# Nanobody changes at the surface of an AraC/XylS-type domain

The target was a protein containing an AraC/XylS-type helix-turn-helix domain, and the binder was a 115-residue nanobody.

Target sequence: MTRDSEDVNRRLLRARDAMDRDYAAPLDVAALARVALMSSSHFSREFRRVFGETPYRYLQRRRVERAMFLLRTTRASVTDTCMAVGFTSLGTFSRTFTEVVGCSPSDYRTRTTGGPEPGPGTWPIRDPFGNHIRIGSLKG

Starting nanobody: QVQLQESGGGLVQPGGSLRLSCAASGSILGMERLGWYRQPPGKQREWVATITSSDSLYYADSVKGRFAISRDNAKNTVYLQMNDLKPEDTAVYYCNALGRTSLSWGQGTQVTVSS

In silico complex, binder last:
């Protein structure tokens, strides 16, 4: 890997770290591109090339991962959880959650104590302590 | 889990200012995010402002340049300075704290902007 490629990768990691830290904030591609010292279009292409998904998809997945934990461990409503993790629309939250998890936020809460695991192909997620876990391992 | 209590709401004329406070029952140092939300009459609760653990500040477009979020870790208090208030800022204002393993909401304080 060349010195220039290492610099690009380090800048992309700074943007990813910003997303991991501030996922619930209204981050947009332009703000993240500025963290990476890139134009928006360049940032999106390089982020996808290096991490395998767009910045938007990565951010939404982080938000869903946080929502899964809050739904299991708190009494916050689905609406309160949606807002707390950075979604502005319950419809968008429900659709995105279903795409990532394989079931609705309400169904997920109902099934966390013994229901079947979500469908195949579910990506590993992180708990609040940074550990990678599979969706079905969030048992009480 | 920290408990949150908002104060400082009231009746104010357009163009006026208010400062909201949110007192926490415990440490706010290290919370992933602290924020303000509002619920206008007959509408859903909407996001207003956020301060993160890294002191990054974020604002809804409708309040940028008029509102400022801040915190005092020693007093375990979050603030929202609201300047140049408009009738559309009328709402119940809630503070919120998202910790690693917790989510807390305050009970809300009413802000009314009316001539």
């Amino acid at each position: 890997m060349t010195r220039d490629s290492e610099d690009v990768n380090r800048r992309l990691l700074r943007a990813r770290d910003a997303m991991d830290r501030d996922y619930a904030a209204p981050l947009d591609v332009a703000a993240l591109a500025r963290v990476a010292l890139m134009s928006s279009s360049h940032f999106s292409r390089e982020f996808r090339r290096v991490f395998g998904e767009t910045p938007y998809r990565y951010l939404q997945r982080r938000r869903v991962e946080r929502a899964m934990f809050l739904l299991r461990t708190t009494r916050a409503s689905v609406t309160d959880t949606c807002m707390a993790v950075g979604f502005t629309s319950l419809g968008t939250f429900s659709r995105t959650f279903t795409e990532v998890v394989g079931c609705s936020p309400s169904d997920y809460r109902t099934r966390t104590t013994g229901g079947p695991e979500p469908g195949p192909g579910t990506w590993p997620i992180r708990d609040p302590f940074g550990n990678h876990i599979r969706i079905g391992s969030l048992k009480g | 889990q920290v408990q949150l209590q908002e104060s400082g709401g009231g009746l104010v004329q357009p163009g006026g200012s208010l400062r909201l406070s949110c007192a926490a029952s415990g440490s706010i140092l290290g919370m992933e995010r602290l924020g303000w939300y509002r619920q206008p009459p007959g509408k859903q609760r909407e996001w207003v402002a956020t301060i993160t653990s890294s002191d990054s500040l974020y604002y809804a477009d409708s309040v940028k340049g008029r509102f400022a979020i801040s915190r005092d870790n020693a007093k375990n208090t979050v603030y929202l300075q609201m300047n140049d208030l408009k009738p559309e800022d009328t709402a119940v204002y809630y503070c919120n704290a998202l910790g690693r393993t917790s989510l807390s909401w305050g009970q809300g304080t009413q802000v009314t902007v009316s001539s």

The site combined helices and loops of the target. It included a stretch from R21 to P26, a largely nonpolar patch around F69, L70, M83 and A84, the charged R66 and D80, and a loop carrying P128 and F129. Numbering is sequential along each chain, not by an antibody scheme.

All structures and outcomes were inferred from computational predictions, not measured. Each candidate was made from the best design so far, called the reference, and compared with it.

## The CDR3 leucines

Candidate 1 combined L98M and L103I in the binder's CDR3. L98 had rested against target L70, and L103 against target L70, A76 and A84. Predicted binding was far weaker. The nanobody could not be placed with confidence, so there were no new contacts to interpret. Both replacements were hydrophobic, which suggested that shape mattered at one or both positions.

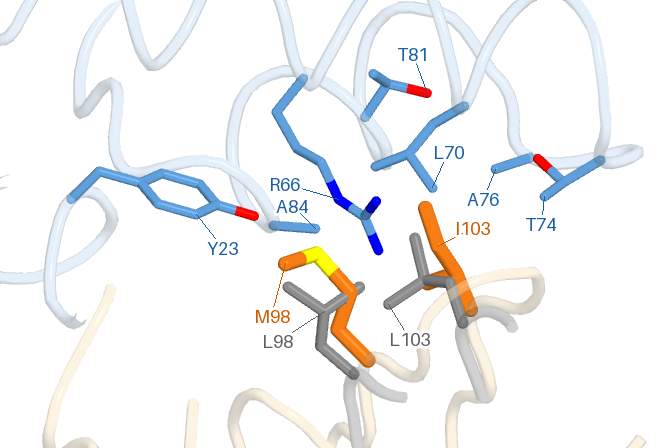
L98M and L103I near target Y23, L70, A76 and A84, with old side chains in gray, new ones in orange and target residues in blue. Here and below, any dashes link polar atoms that lie close in one sampled model; only those that persist from model to model count as bonds in the text.

Candidate 2 paired S56H in CDR2 with L98Y. Binder S56 had only grazed target D22, while L98 lay against target L70. The pair scored far below the reference and gave no reliable binding geometry. A bulky tyrosine may have fitted poorly beside L70, but its effect could not be separated from the histidine's.

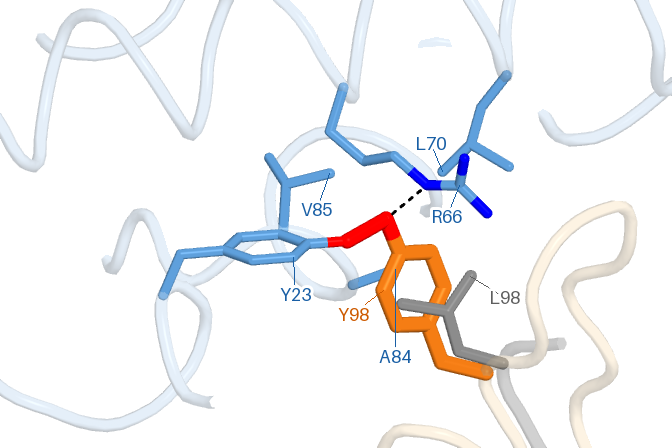
L98Y among target Y23, R66, L70, A84 and V85.

Candidate 3 carried only L103V, shortening the side chain that met target L70, A76 and A84. Predicted binding was essentially unchanged, and the starting design remained the reference. Valine reached only L70. Elsewhere, binder L98 lost its contact with L70, and binder Y58 its hydrogen bond to target D22. The contacts did not explain why these losses cost so little.

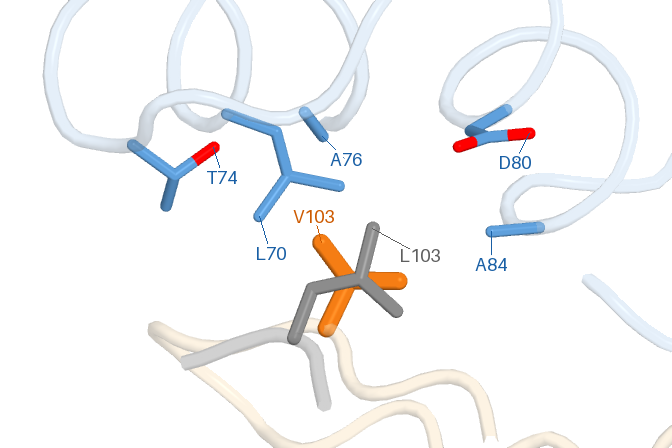
L103V beside target L70, A76 and A84.

## CDR2 and the middle of CDR3

Candidate 4 made two CDR2 changes, S56R and Y58F. Binder S56 had brushed target D22, while Y58 had hydrogen-bonded to D22 and lain along target A25, P26 and L27. The candidate came out ahead in the prediction, and both changes entered the reference. R56 formed a salt bridge with D22 and leaned against target R21 despite their shared positive charge. F58 contacted D22 and A25. The new charge pair plausibly outweighed the lost hydrogen bond, although this candidate alone could not divide the credit.

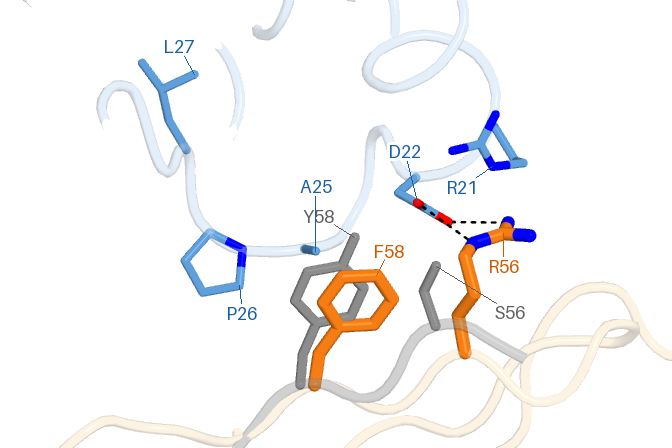
S56R and Y58F with target R21, D22, A25, P26 and L27.

Candidate 5 joined R100N with L103V. Binder R100 had touched target P128 and F129, hydrogen-bonded to the P128 backbone, and used its own backbone to bond with target R66. L103 had covered target L70, A76 and A84. Predicted binding was greatly reduced, and no dependable complex emerged. Since L103V had been neutral in the starting design, the short, polar asparagine was the likelier cause, though a joint effect remained possible.

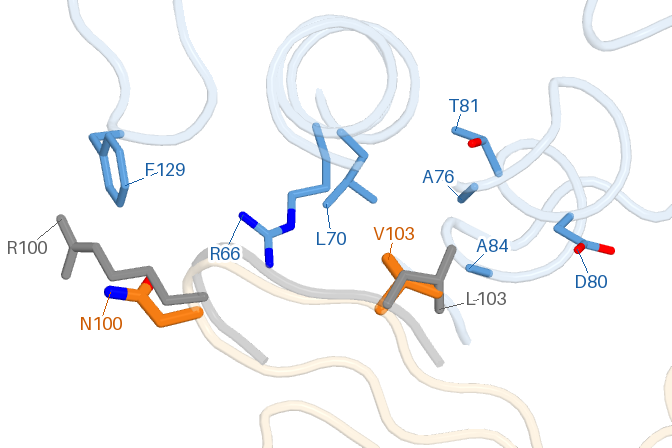
R100N and L103V near target R66, L70, A84 and F129.

Candidate 6 introduced R56T, replacing the binder arginine that lay against target R21 and paired with D22. It scored far below the reference, and its placement was uncertain. Threonine is short and uncharged, so the result suggested that, with F58 present, the design relied on arginine's reach to D22.

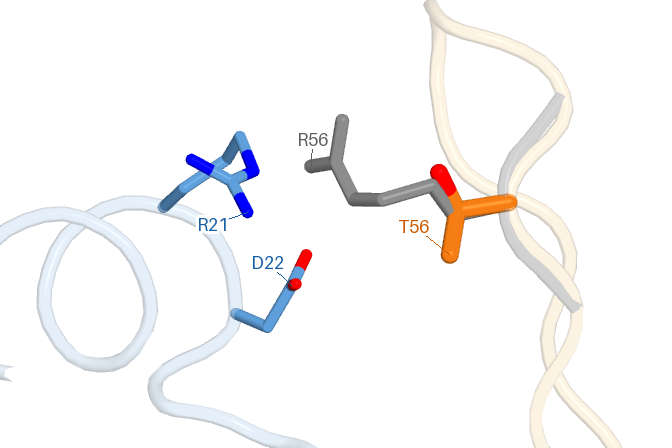
R56T laid onto the earlier design's pose, beside target R21 and D22.

Candidate 7 carried F58I, exchanging the binder ring that sat against target D22 and A25 for a branched side chain. The change was predicted to impair binding severely. No trustworthy arrangement was found, but a flat ring probably suited this loop in a way that hydrophobicity alone could not match.

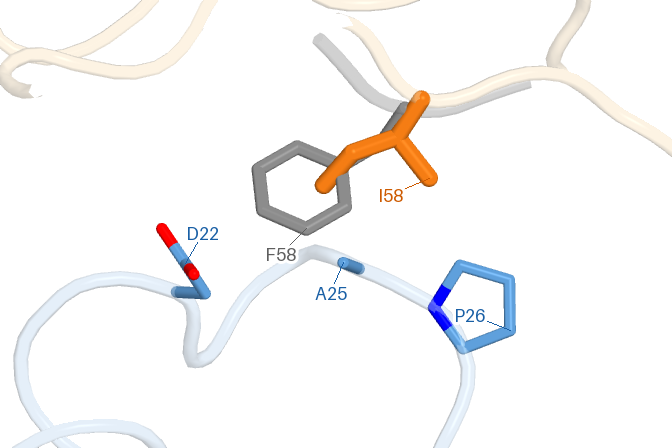
F58I next to target D22, A25 and P26.

Candidate 8 made the single change R100I, at the binder residue that contacted target P128 and F129 and bonded through its backbone to R66. Predicted binding was stronger, and I100 was carried forward. Isoleucine kept the backbone bond and the F129 contact while giving up P128. The arginine's charge was apparently dispensable, and a compact nonpolar side chain may have been a better partner for the F129 ring.

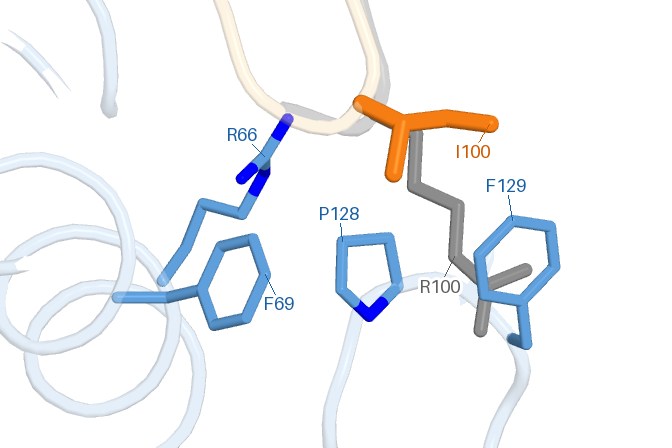
R100I with target R66, F69, P128 and F129.

Candidate 9 placed T101W next door, where the binder threonine had touched target F69. It scored about level with the reference, so T101 stayed. Tryptophan spread across target F69, T73 and F129, showing that a wider footprint did not necessarily bring a predicted gain.

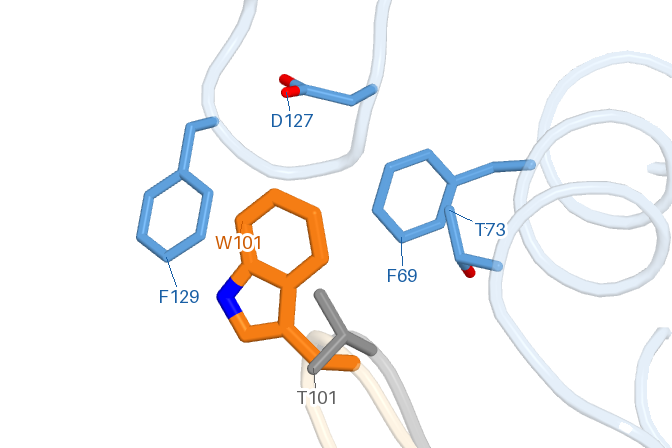
T101W near target F69, T73 and F129.

## CDR1

Candidate 10 introduced R33H. Binder R33 had lain against target Y23 and A24, with hydrogen bonds to Y23 and the A84 backbone. Predicted binding was improved, and this became the reference. Histidine hydrogen-bonded to the backbone of target R21 and nestled against D22, Y23 and A24. Binder L98 also gained contact with target Y23, and binder W105 with target A84. The compact ring may have let the neighboring surfaces settle closer together.

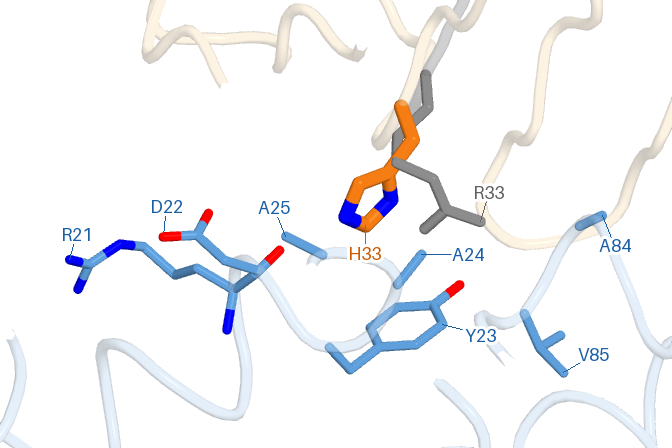
R33H beside target R21, D22, Y23, A24 and A84.

Candidate 11 carried L29S, at a binder position with no persistent target contact. Predicted binding stayed about the same, and the change was not kept. Serine made no lasting contact either, consistent with a position outside the interface.

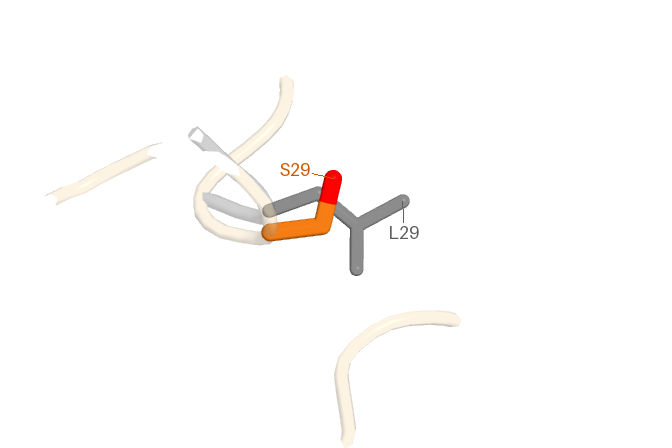
L29S, with no target residue close enough to be drawn.

Candidate 12 made the change E32Y. The binder glutamate had formed a salt bridge with target R66 and a hydrogen bond with target Y23. This candidate came out far behind in the prediction. Tyrosine found no steady partner, binder H33 lost target D22 and A24, and binder L103 lost target L70. The glutamate therefore seemed to help hold both CDR1 and CDR3 in place.

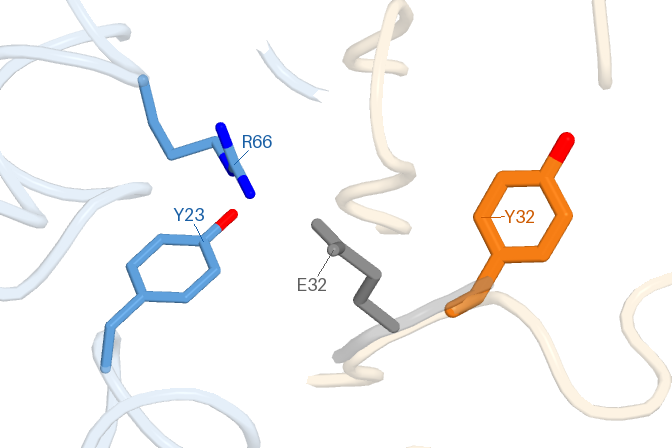
E32Y with target Y23 and R66.

## CDR3 along the target helices

Candidate 13 introduced L103F, enlarging the binder side chain over target L70, A76 and A84. Predicted binding was weaker. Phenylalanine added target D80 and T81 to those contacts, and binder T101 gained a backbone hydrogen bond to target T73. However, binder L98 lost L70 and binder W105 lost A84, so the ring may have gained its contacts by displacing its neighbors.

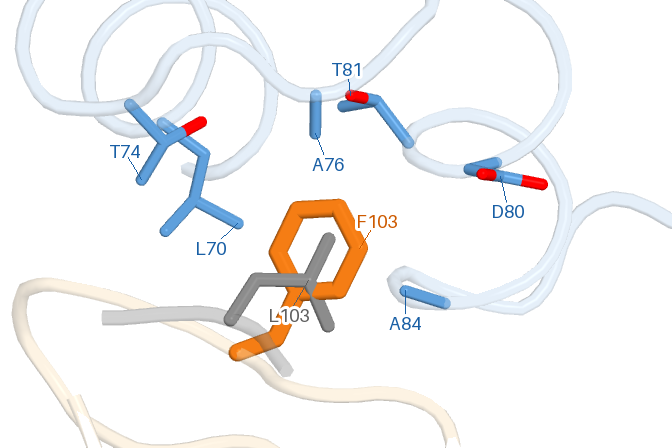
L103F among target L70, A76, D80, T81 and A84.

Candidate 14 combined L98F and I100F. Binder L98 had fitted among target Y23, L70 and A84, while I100 touched target F129 and made a backbone bond to R66. The pair scored far below the reference and left the binding geometry unresolved. Crowding at position 98 was plausible, since every candidate that replaced this leucine fared badly, but each also carried a second change.

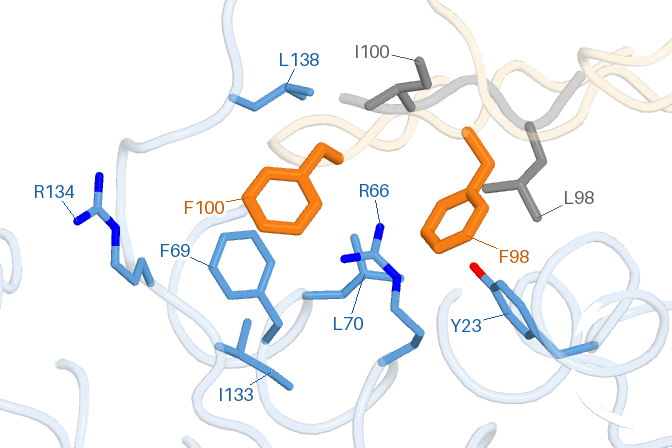
L98F and I100F near target Y23, R66, F69 and L70.

Candidate 15 carried G99E, adding an acidic side chain where the binder's backbone had hydrogen-bonded to target R66. Predicted binding was reduced. Glutamate only skimmed R66 and L70, forming no salt bridge, and the backbone bond disappeared, although binder I100 gained contact with target P128. Glycine's small size or flexibility probably allowed the close backbone approach.

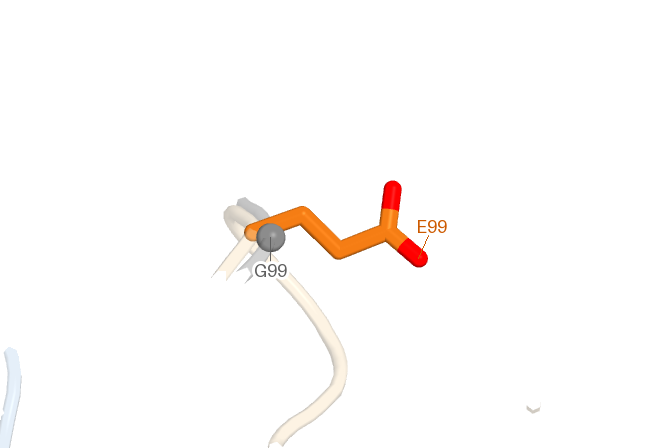
G99E, with no target residue near enough to be shown.

## CDR1 and CDR2 around target D22

Candidate 16 paired H33V with the CDR3 change L103K. Binder H33 had bonded to the target R21 backbone and touched D22 through A24, while L103 met target L70, A76 and A84. Predicted binding was much weaker, with no credible placement. A charge on that nonpolar patch could have been costly, as could losing the histidine's hydrogen bond.

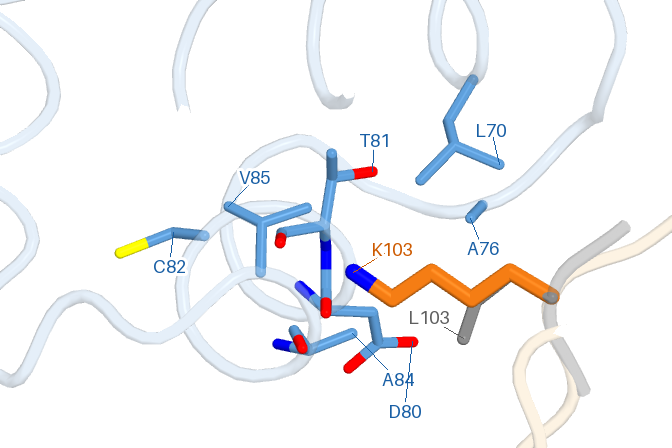
L103K laid onto the earlier design's pose, near target L70, A76, D80 and A84.

Candidate 17 introduced F58L at the binder ring that contacted target D22 and A25. The change was predicted to impair binding. Leucine retained D22 but lost A25, while binder I100 picked up target P128. Together with F58I, this pointed to a preference for an aromatic side chain.

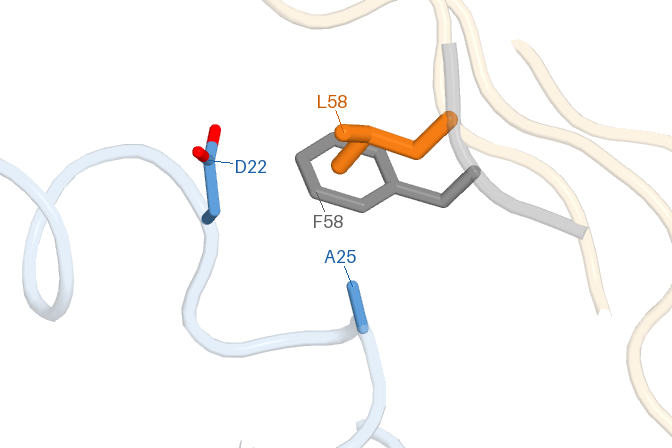
F58L beside target D22 and A25.

Candidate 18 combined H33M and R56T. Binder H33 had engaged target R21 through A24, and R56 had formed the salt bridge with D22. The candidate came out far behind in the prediction. Methionine still touched D22, Y23 and A24 but lacked the bond to the R21 backbone, and threonine scarcely reached D22. R56T had been very damaging alone and might have explained the loss, leaving methionine's effect unknown.

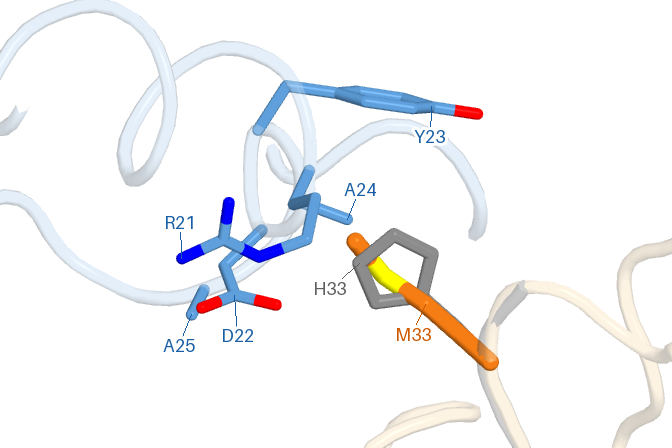
H33M with target R21, D22, Y23, A24 and A25.

## The whole interface

The best design was candidate 10, which carried R33H, S56R, Y58F and R100I. It scored far above the starting nanobody, and its interface was predicted with confidence.

Final nanobody: QVQLQESGGGLVQPGGSLRLSCAASGSILGMEHLGWYRQPPGKQREWVATITSSDRLFYADSVKGRFAISRDNAKNTVYLQMNDLKPEDTAVYYCNALGITSLSWGQGTQVTVSS

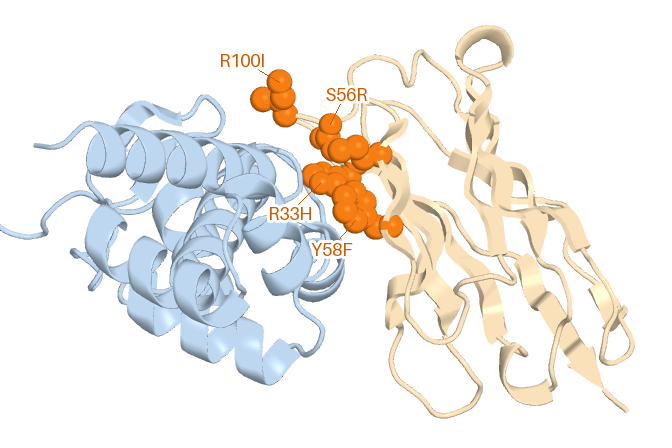
The final complex, with the target in pale blue, the binder in pale orange and side chains that differ from the start as orange spheres.

Around target D22, the predictions favored a long, positive arginine at binder position 56, an aromatic ring at 58 and a compact, hydrogen-bonding histidine at 33. At target R66, they favored binder E32 for the salt bridge and G99 for backbone bonding. The target's nonpolar surfaces were best matched by medium-sized aliphatic side chains: binder L98 and L103 near target L70, and binder I100 against target F129. Valine was tolerated at 103, and the evidence for L98 came only from paired changes. The binder's framework residues Y37, R45, W47 and W105 supplied contacts around target M83, D80 and P26 but were never varied.

The predictions argued against removing the salt bridges at binder positions 32 and 56, putting an aliphatic residue at 58, or adding bulk at 99 or 103. Overall, they favored well-placed charge pairs and side chains that fitted alongside their neighbors over those that simply touched more of the target.